The target is the molybdenum cofactor carrier from a Rhodospirillaceae bacterium.

Target sequence: MSSEPDSYVIDKIVSGGQTGVDRAALDAALRLGIECGGWCPLGRWAEDGEIAEHYPLQETESPDPAERTSLNVSESDGTLVLADEGLDDGSMLTVELAQKLGKSCLIFDFQGKGHVSDVRDWIVRDEVKILNVAGGRESTSPGIYELSIGFLTELFGSLKS

Starting minibinder: DDLDDALDEFLDDLDDEDAELVKKYLKLAKKTGIFKHFEAIIKNASIEIEFEGEEVVIEIRYSDDDDDKDVTTLIYFDKNGFKAIEVKAEN

Predicted complex (target, then binder):
């Protein structure tokens, strides 16, 4: 029996609650007991319907996903973008916003030859405490949730201190 | 183009099997659209290549048109292939 929670290098995981990468990040954080949150569009909209209430997301004032994306980038220390064979329009917007706002951003494509350790090293080097996770949605990158949940579970586990 | 030329020197240091694998993954990366976002900026950028052990880092720097600040894109490779892209803006 443990009387203390696990300690992680990261304080919090945030995402926009969309299908695919966003959802995988929240699910991985919840499974590992890492604090999670973030902004979602007014109405808690995602392409698969209303985002379930157990995801601890705050609603922006607008149904436009760009507003929640901007807030998630600006209120984080760094943004990880997960892709599978390229960036969709939403993921490109995220990269552009991180650049504009002067926030560190790492792009990892599952078709490449990178590893969890490459992402972990970036997180440690840049001292990312609040990590924004973004990337493809299931409709534009079918199967990306499964790739992401596996990858993020391993990544977050490796951040245990 | 300038990116391909820089990578050819790295590829020449690999045996034929490794070089063909790197070319395959570079071609896949170019098809994905990840490099499409960055191809337009290469013309007016300085390009530098660093070797860090078995890792190759391609650094692309240009000034942001709107804010007159440097934007740095780092493309990470090793002999197994393309690893990741990092984007930074300095201010």
């Amino acid at each position: 029996m443990s009387s203390e929670p696990d300690s992680y290098v990261i304080d919090k995981i945030v995402s926009g609650g969309q299908t695919g990468v966003d959802r995988a990040a929240l699910d991985a954080a919840l499974r590992l007991g890492i604090e999670c949150g973030g902004w979602c569009p007014l109405g808690r909209w995602a392409e698969d319907g209303e985002i379930a209430e157990h995801y601890p997301l705050q609603e922006t004032e607008s149904p436009d996903p760009a507003e929640r994306t901007s807030l998630n980038v600006s209120e984080s220390d760094g943004t990880l973008v997960l892709a599978d064979e390229g960036l969709d329009d939403g993921s490109m917007l995220t990269v552009e916003l991180a650049q504009k706002l002067g926030k560190s951003c790492l792009i990892f494509d599952f078709q490449g030859k990178g590893h969890v350790s490459d992402v972990r090293d970036w997180i440690v080097r840049d001292e990312v405490k609040i990590l924004n996770v973004a990337g493809g949605r299931e409709s534009t990158s079918p199967g990306i949730y499964e790739l992401s949940i596996g990858f993020l579970t391993e990544l977050f586990g490796s951040l245990k201190s | 183009d300038d990116l391909d030329d820089a990578l050819d020197e790295f590829l020449d240091d690999l045996d034929d099997e490794d070089a063909e694998l790197v070319k395959k993954y570079l071609k896949l990366a170019k098809k994905t659209g990840i490099f499409k976002h960055f191809e337009a900026i290469i013309k007016n950028a300085s390009i530098e290549i660093e070797f860090e052990g078995e890792e190759v880092v391609i650094e692309i720097r240009y000034s942001d048109d709107d804010d007159d600040k440097d934007v740095t894109t780092l493309i990470y490779f090793d002999k197994n292939g393309f690893k990741a892209i990092e984007v930074k803006a300095e201010n």

Every structure and binding outcome here comes from prediction, and nothing has been measured.

## Round 1: K83E

Binder Lys83, on strand 4, lies against target Gly114 and forms a salt bridge with target Asp118. Predicted affinity after K83E is sharply reduced. The glutamate still meets Gly114 but puts a negative charge beside Asp118, probably turning attraction into repulsion. The starting design remains the parent sequence.

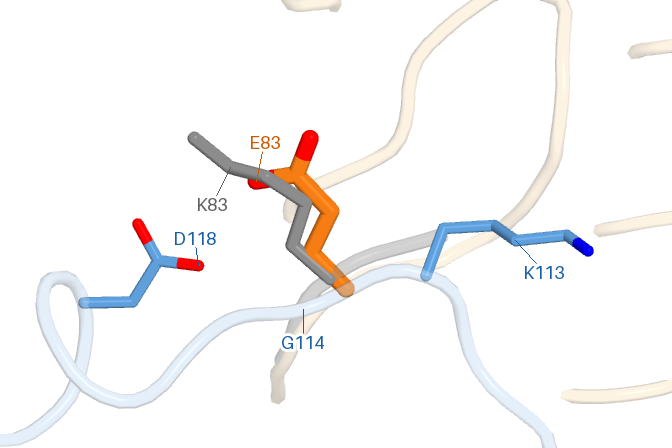
K83E with Lys113, Gly114 and Asp118, showing the old side chain in gray, the new one in orange and target residues in blue. Throughout, dashed lines are the polar contacts of just the one model drawn; the description keeps to bonds found in a majority of the models.

## Round 2: L28N and A84H

Binder Leu28, in helix 2, has no lasting target contact, while Ala84, on strand 4, grazes target Leu106 and Ile107. Modelled binding with this pair improves, and both are kept. Asn28 stays out of contact, but His84 rests against target Leu106, Phe108 and Asp118. Its ring plausibly fills space that alanine leaves empty, though neither mutation is tested alone.

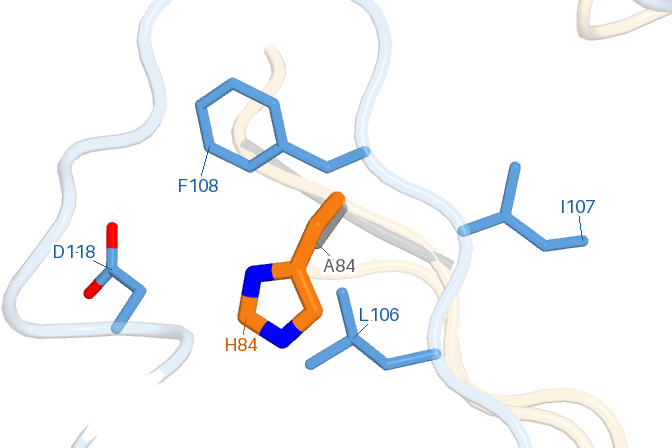
A84H with target Leu106, Ile107, Phe108 and Asp118.

## Round 3: I41K and A89R

Binder Ile41, in helix 3, makes no regular contact, and Ala89, on strand 4, touches target Gln99. In the prediction, this variant looks neither better nor worse than the parent sequence, which is retained. Lys41 brushes Gln99, and Arg89 hydrogen-bonds to the backbone of target Gln99 and Lys100. The cost of stripping water from charged groups may offset these additions.

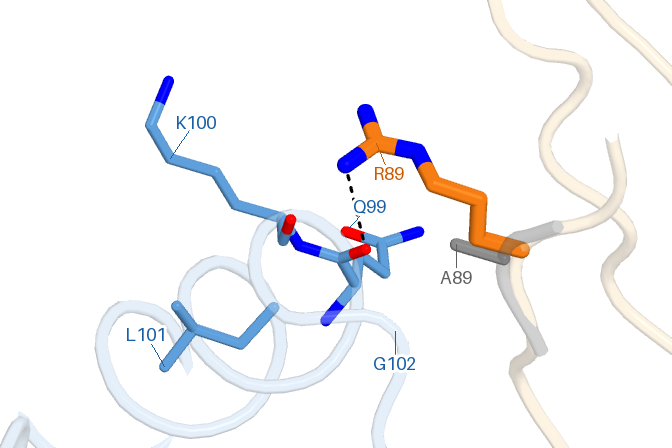
A89R with target Gln99, Lys100, Leu101 and Gly102.

## Round 4: K83N and E86Q

On binder strand 4, Lys83 pairs with target Asp118, while Glu86 pairs with target Arg125 and touches Leu106 and Trp122. The variant's affinity is estimated to be far below that of the parent sequence, so it is dropped. Asn83 hydrogen-bonds to Asp118, and Gln86 keeps only Trp122. Both salt bridges are gone, suggesting that neutral amides cannot replace these charges together.

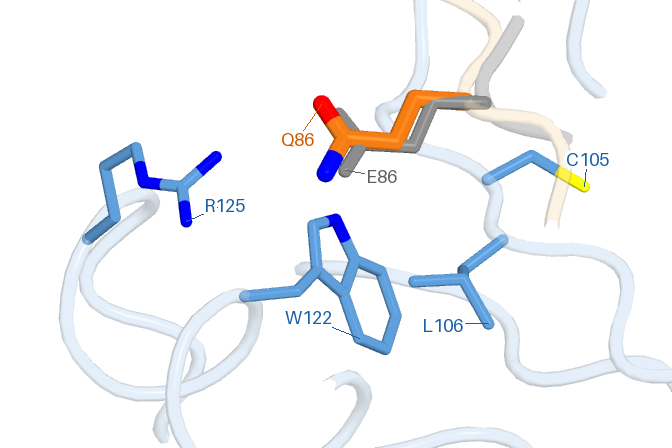
E86Q with target Cys105, Leu106, Trp122 and Arg125.

## Round 5: H84K and E86D

Binder His84 sits against target Leu106, Phe108 and Asp118, and binder Glu86 reaches target Arg125. With H84K and E86D applied, predicted binding is greatly reduced, and both are discarded. The complex is too uncertain to assign new contacts. Lysine may suit the partly hydrophobic patch poorly, or aspartate may be too short, but these are guesses.

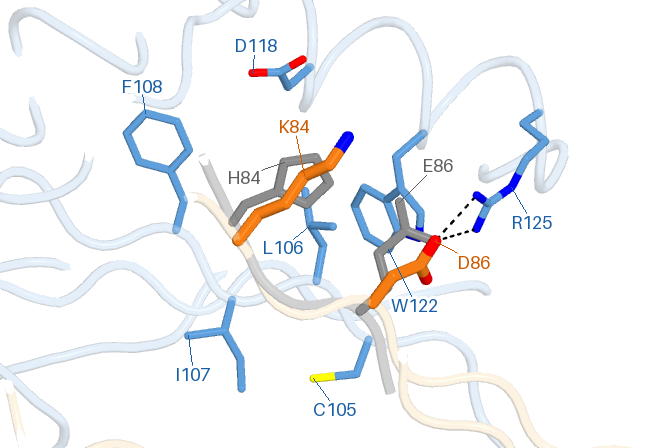
H84K and E86D with target residues including Leu106, Phe108, Asp118 and Arg125.

## Round 6: K23R, H37F and A89R

Let's talk about K23R, H37F and A89R. Binder Lys23, in helix 2, is off the interface, His37, in helix 3, skims target Gln99, and Ala89 touches that same residue. The set is predicted to help binding and joins the parent sequence.

Arg23 makes no contact, Arg89 repeats its backbone hydrogen bonds, and Phe37 settles against target Leu87, Met92, Val95 and Glu96. An aromatic ring covering this largely nonpolar patch is the likeliest explanation, since A89R brought no gain alongside I41K, but H37F is not isolated.

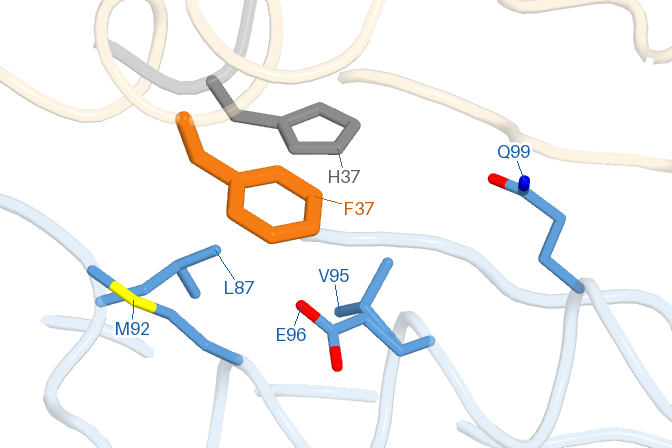
H37F with target Leu87, Met92, Val95, Glu96 and Gln99.

## Round 7: I34V and V87L

Binder Ile34, in helix 3, contacts target Leu87 and Ile107. Binder Val87, on strand 4, touches target Gln99 and bonds backbone to backbone with Cys105. Computed affinity after these mutations is reduced, and neither is kept. Leu87 of the binder preserves those interactions and leans on Cys105, but Val34 loses contact. The shorter side chain may no longer reach the hydrophobic surface.

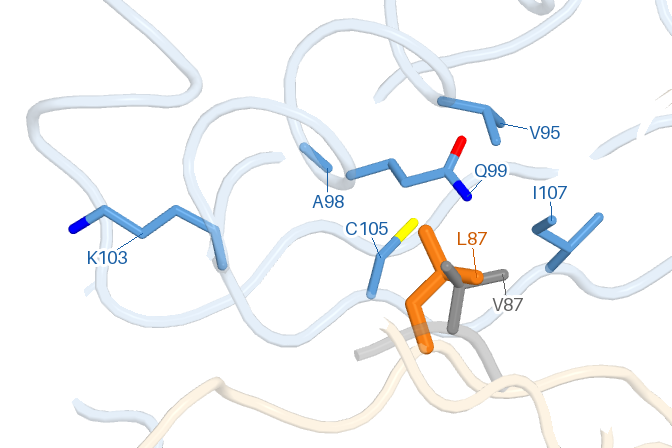
V87L with target residues including Val95, Gln99, Cys105 and Ile107.

## Round 8: I85W

Binder Ile85, on strand 4, meets target Ile107 through both side chain and backbone. Predicted binding with I85W worsens greatly, so isoleucine stays. Tryptophan keeps the backbone bond and adds target Leu87 and Val95, but binder Ile34 loses Leu87 and Ile107, and binder Phe38 loses Ile107. The bulky ring apparently crowds out its neighbors.

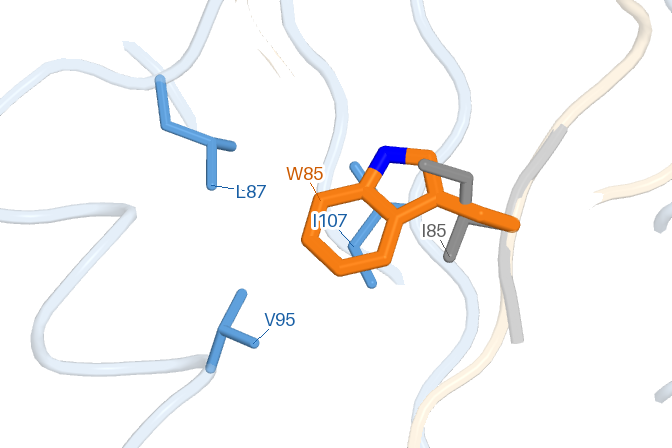
I85W with target Leu87, Val95 and Ile107.

## Round 9: V71N

Binder Val71, on strand 3, rests against target Gln99. The modelled V71N variant looks like a better binder than the parent sequence and replaces it. Asn71 only grazes Gln99, while binder Val87 gains contact with target Cys105. A polar side chain may suit the glutamine's surroundings, but the contacts offer no clear explanation.

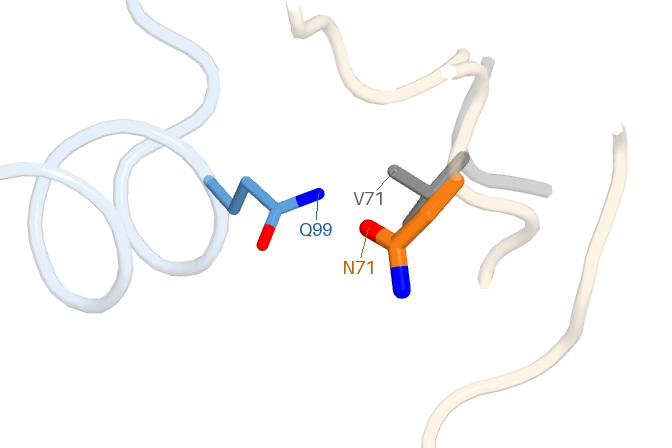
V71N with target Gln99.

## Round 10: I42L, H84S and R89A

Binder Ile42 is a loop residue off the interface, His84 covers target Leu106, Phe108 and Asp118, and Arg89 bonds to target Gln99's backbone. This variant's affinity is estimated to be much lower, leaving the parent sequence unchanged. Leu42 makes no contact, Ser84 keeps only Leu106, Ala89 hardly reaches the target, and the binder shifts position. Shrinking residues 84 and 89 together may loosen the strand's hold.

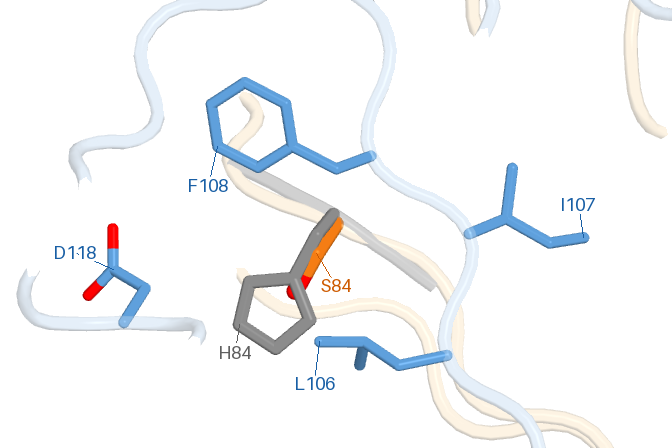
H84S with target Leu106, Ile107, Phe108 and Asp118.

## Round 11: G33N and F38Y

Binder Gly33, in a loop, brushes target Gly86, and Phe38, in helix 3, contacts target Ile107. With both mutations applied, binding is expected to fall steeply, and they are set aside. Asn33 grazes target Glu96, Tyr38 loses contact, and binder Ile34 and Phe37 leave target Leu87. Either lost glycine flexibility or a hydroxyl in nonpolar surroundings could unsettle the helix.

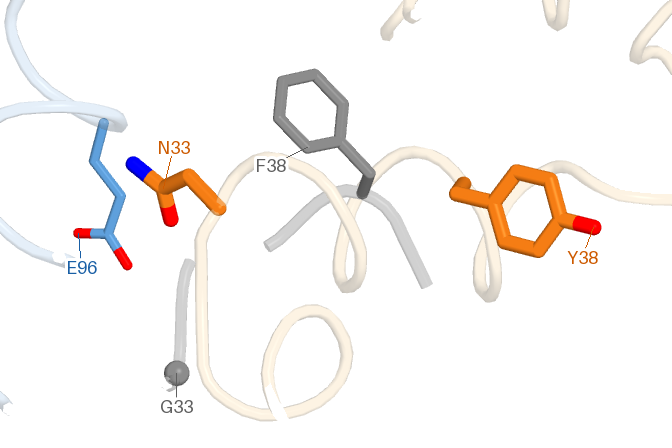
G33N and F38Y with target Glu96, the old binder overlaid on the new pose.

## Round 12: D66N and V87A

Consider D66N and V87A. Binder Asp66, in a loop, forms a salt bridge with target Lys100, and binder Val87 touches target Val95, Gln99 and Cys105. The pair is predicted to hurt binding and is not kept. Asn66 loses the bridge, while Ala87 retains only Gln99 and the backbone bond to Cys105. Lost charge and lost nonpolar contact could both contribute.

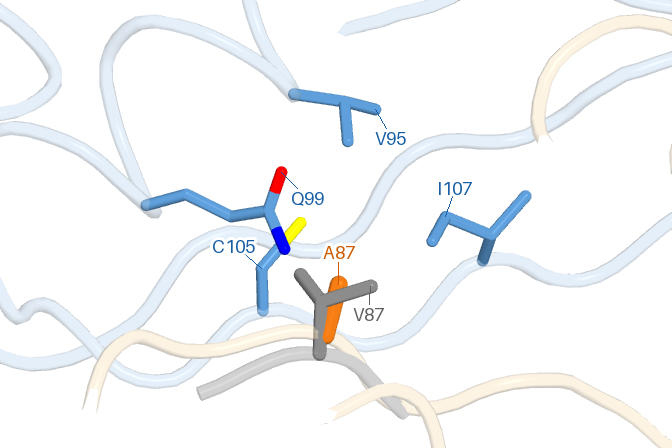
V87A with target Val95, Gln99, Cys105 and Ile107.

## Round 13: D64E, K83H and R89Q

Binder Asp64, in a loop, skims target Lys100, Lys83 pairs with target Asp118, and Arg89 contacts target Gln99 and Lys100. Predicted affinity after these mutations is greatly reduced, so the parent sequence stands. Glu64 loses contact, Gln89 makes only glancing ones, and His83 trades the salt bridge for a hydrogen bond. This fits a need for positive charge at 83, though the other mutations may share responsibility.

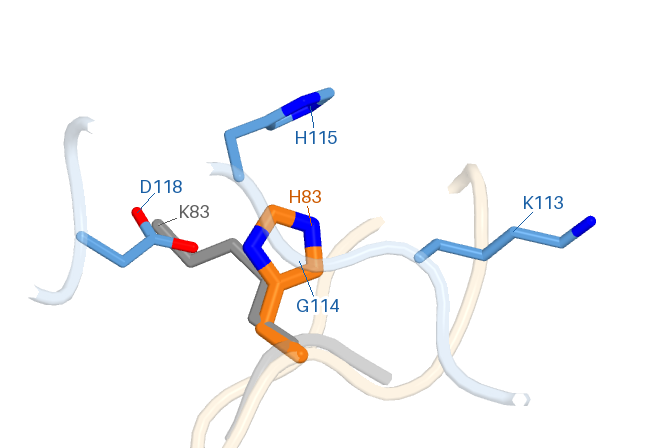
K83H with target Lys113, Gly114, His115 and Asp118.

## Round 14: F35L and D70I

Neither binder Phe35, in helix 3, nor Asp70, on strand 3, holds a target contact. Computed binding with F35L and D70I improves, and both are carried forward. The new residues also stay off the interface, but binder Ile34 gains target Asp109 and binder Phe82 gains target Gly112. The effect is probably indirect, perhaps through the binder's own fold.

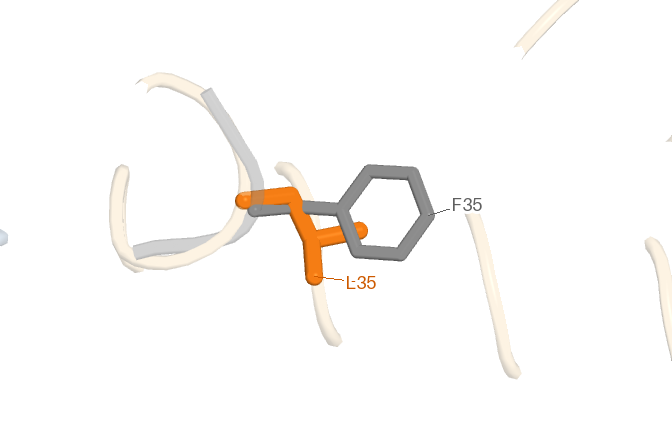
F35L, with no target residue near enough to draw.

## Round 15: I34L and G81K

Binder Ile34 touches target Gly86, Leu87, Ile107 and Asp109, while binder Gly81, in a loop, brushes target Lys113. The predicted variant looks much worse than the parent sequence and is dropped. The binder shifts, leaving Leu34 against target Val95 and Lys81 against Lys113. Leucine's different branching or the meeting of positive charges could be responsible.

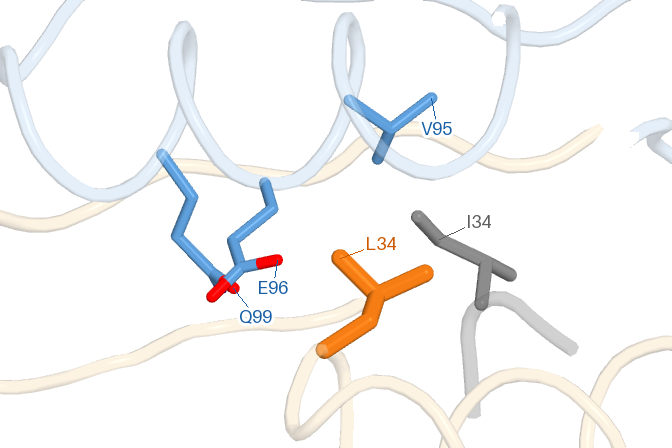
I34L with target Val95, Glu96 and Gln99, the old binder overlaid on the new pose.

## Round 16: K30A

Binder Lys30, in helix 2, has no persistent target contact. The K30A variant's affinity is estimated to be far lower, so lysine stays. Ala30 is also out of contact, yet binder Phe38, Tyr62 and Asp64 lose target Ile107, Gln99 and Lys100, respectively. The contacts do not explain why the change spreads so far.

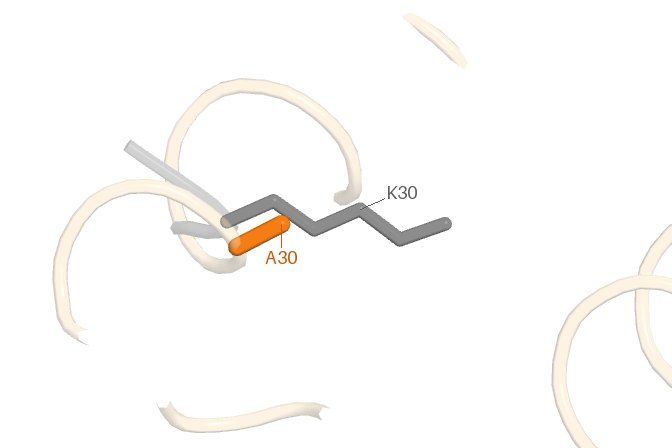
K30A, with no target residue close enough to show.

## What the predictions favor

The best design comes from round 14. It carries K23R, L28N, F35L, H37F, D70I, V71N, A84H and A89R, and is predicted to bind far better than the start, with a confidently modelled interface.

Final sequence: DDLDDALDEFLDDLDDEDAELVRKYLKNAKKTGILKFFEAIIKNASIEIEFEGEEVVIEIRYSDDDDDKINTTLIYFDKNGFKHIEVKREN

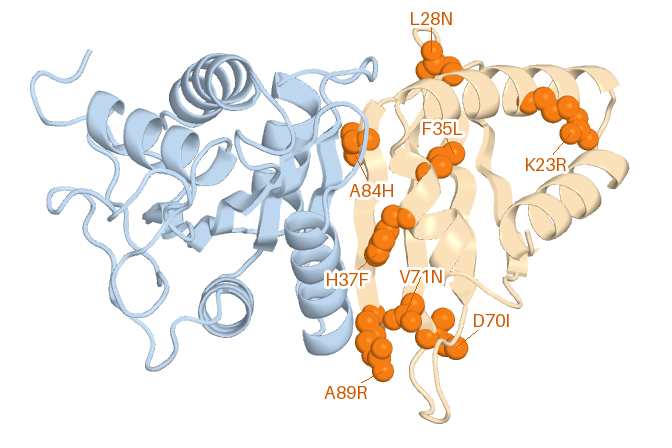
The final complex, with the target pale blue, the binder pale orange and side chains that differ from the start as orange spheres.

The predictions favor backbone pairing of binder Phe82, Ile85 and Val87 with target Lys113, Ile107 and Cys105. Along that stretch, they favor positive Lys83 facing target Asp118, negative Glu86 facing target Arg125, a histidine ring at 84, and compact branched side chains at 85 and 87.

Beside the strand, binder Ile34, Phe37 and Phe38 supply hydrophobic cover for target Leu87, Met92, Val95 and Ile107. Binder Tyr62, Asp64 and Arg89 meet target Gln99 and Lys100, with asparagine preferred to valine at nearby position 71.

The models disfavor an acid at 83, tryptophan at 85 and alanine at 30. On the weaker evidence of combined mutations, it also seems best to avoid neutralizing the salt bridges, shrinking His84, reshaping Ile34 or Val87, or replacing the loop glycines at 33 and 81.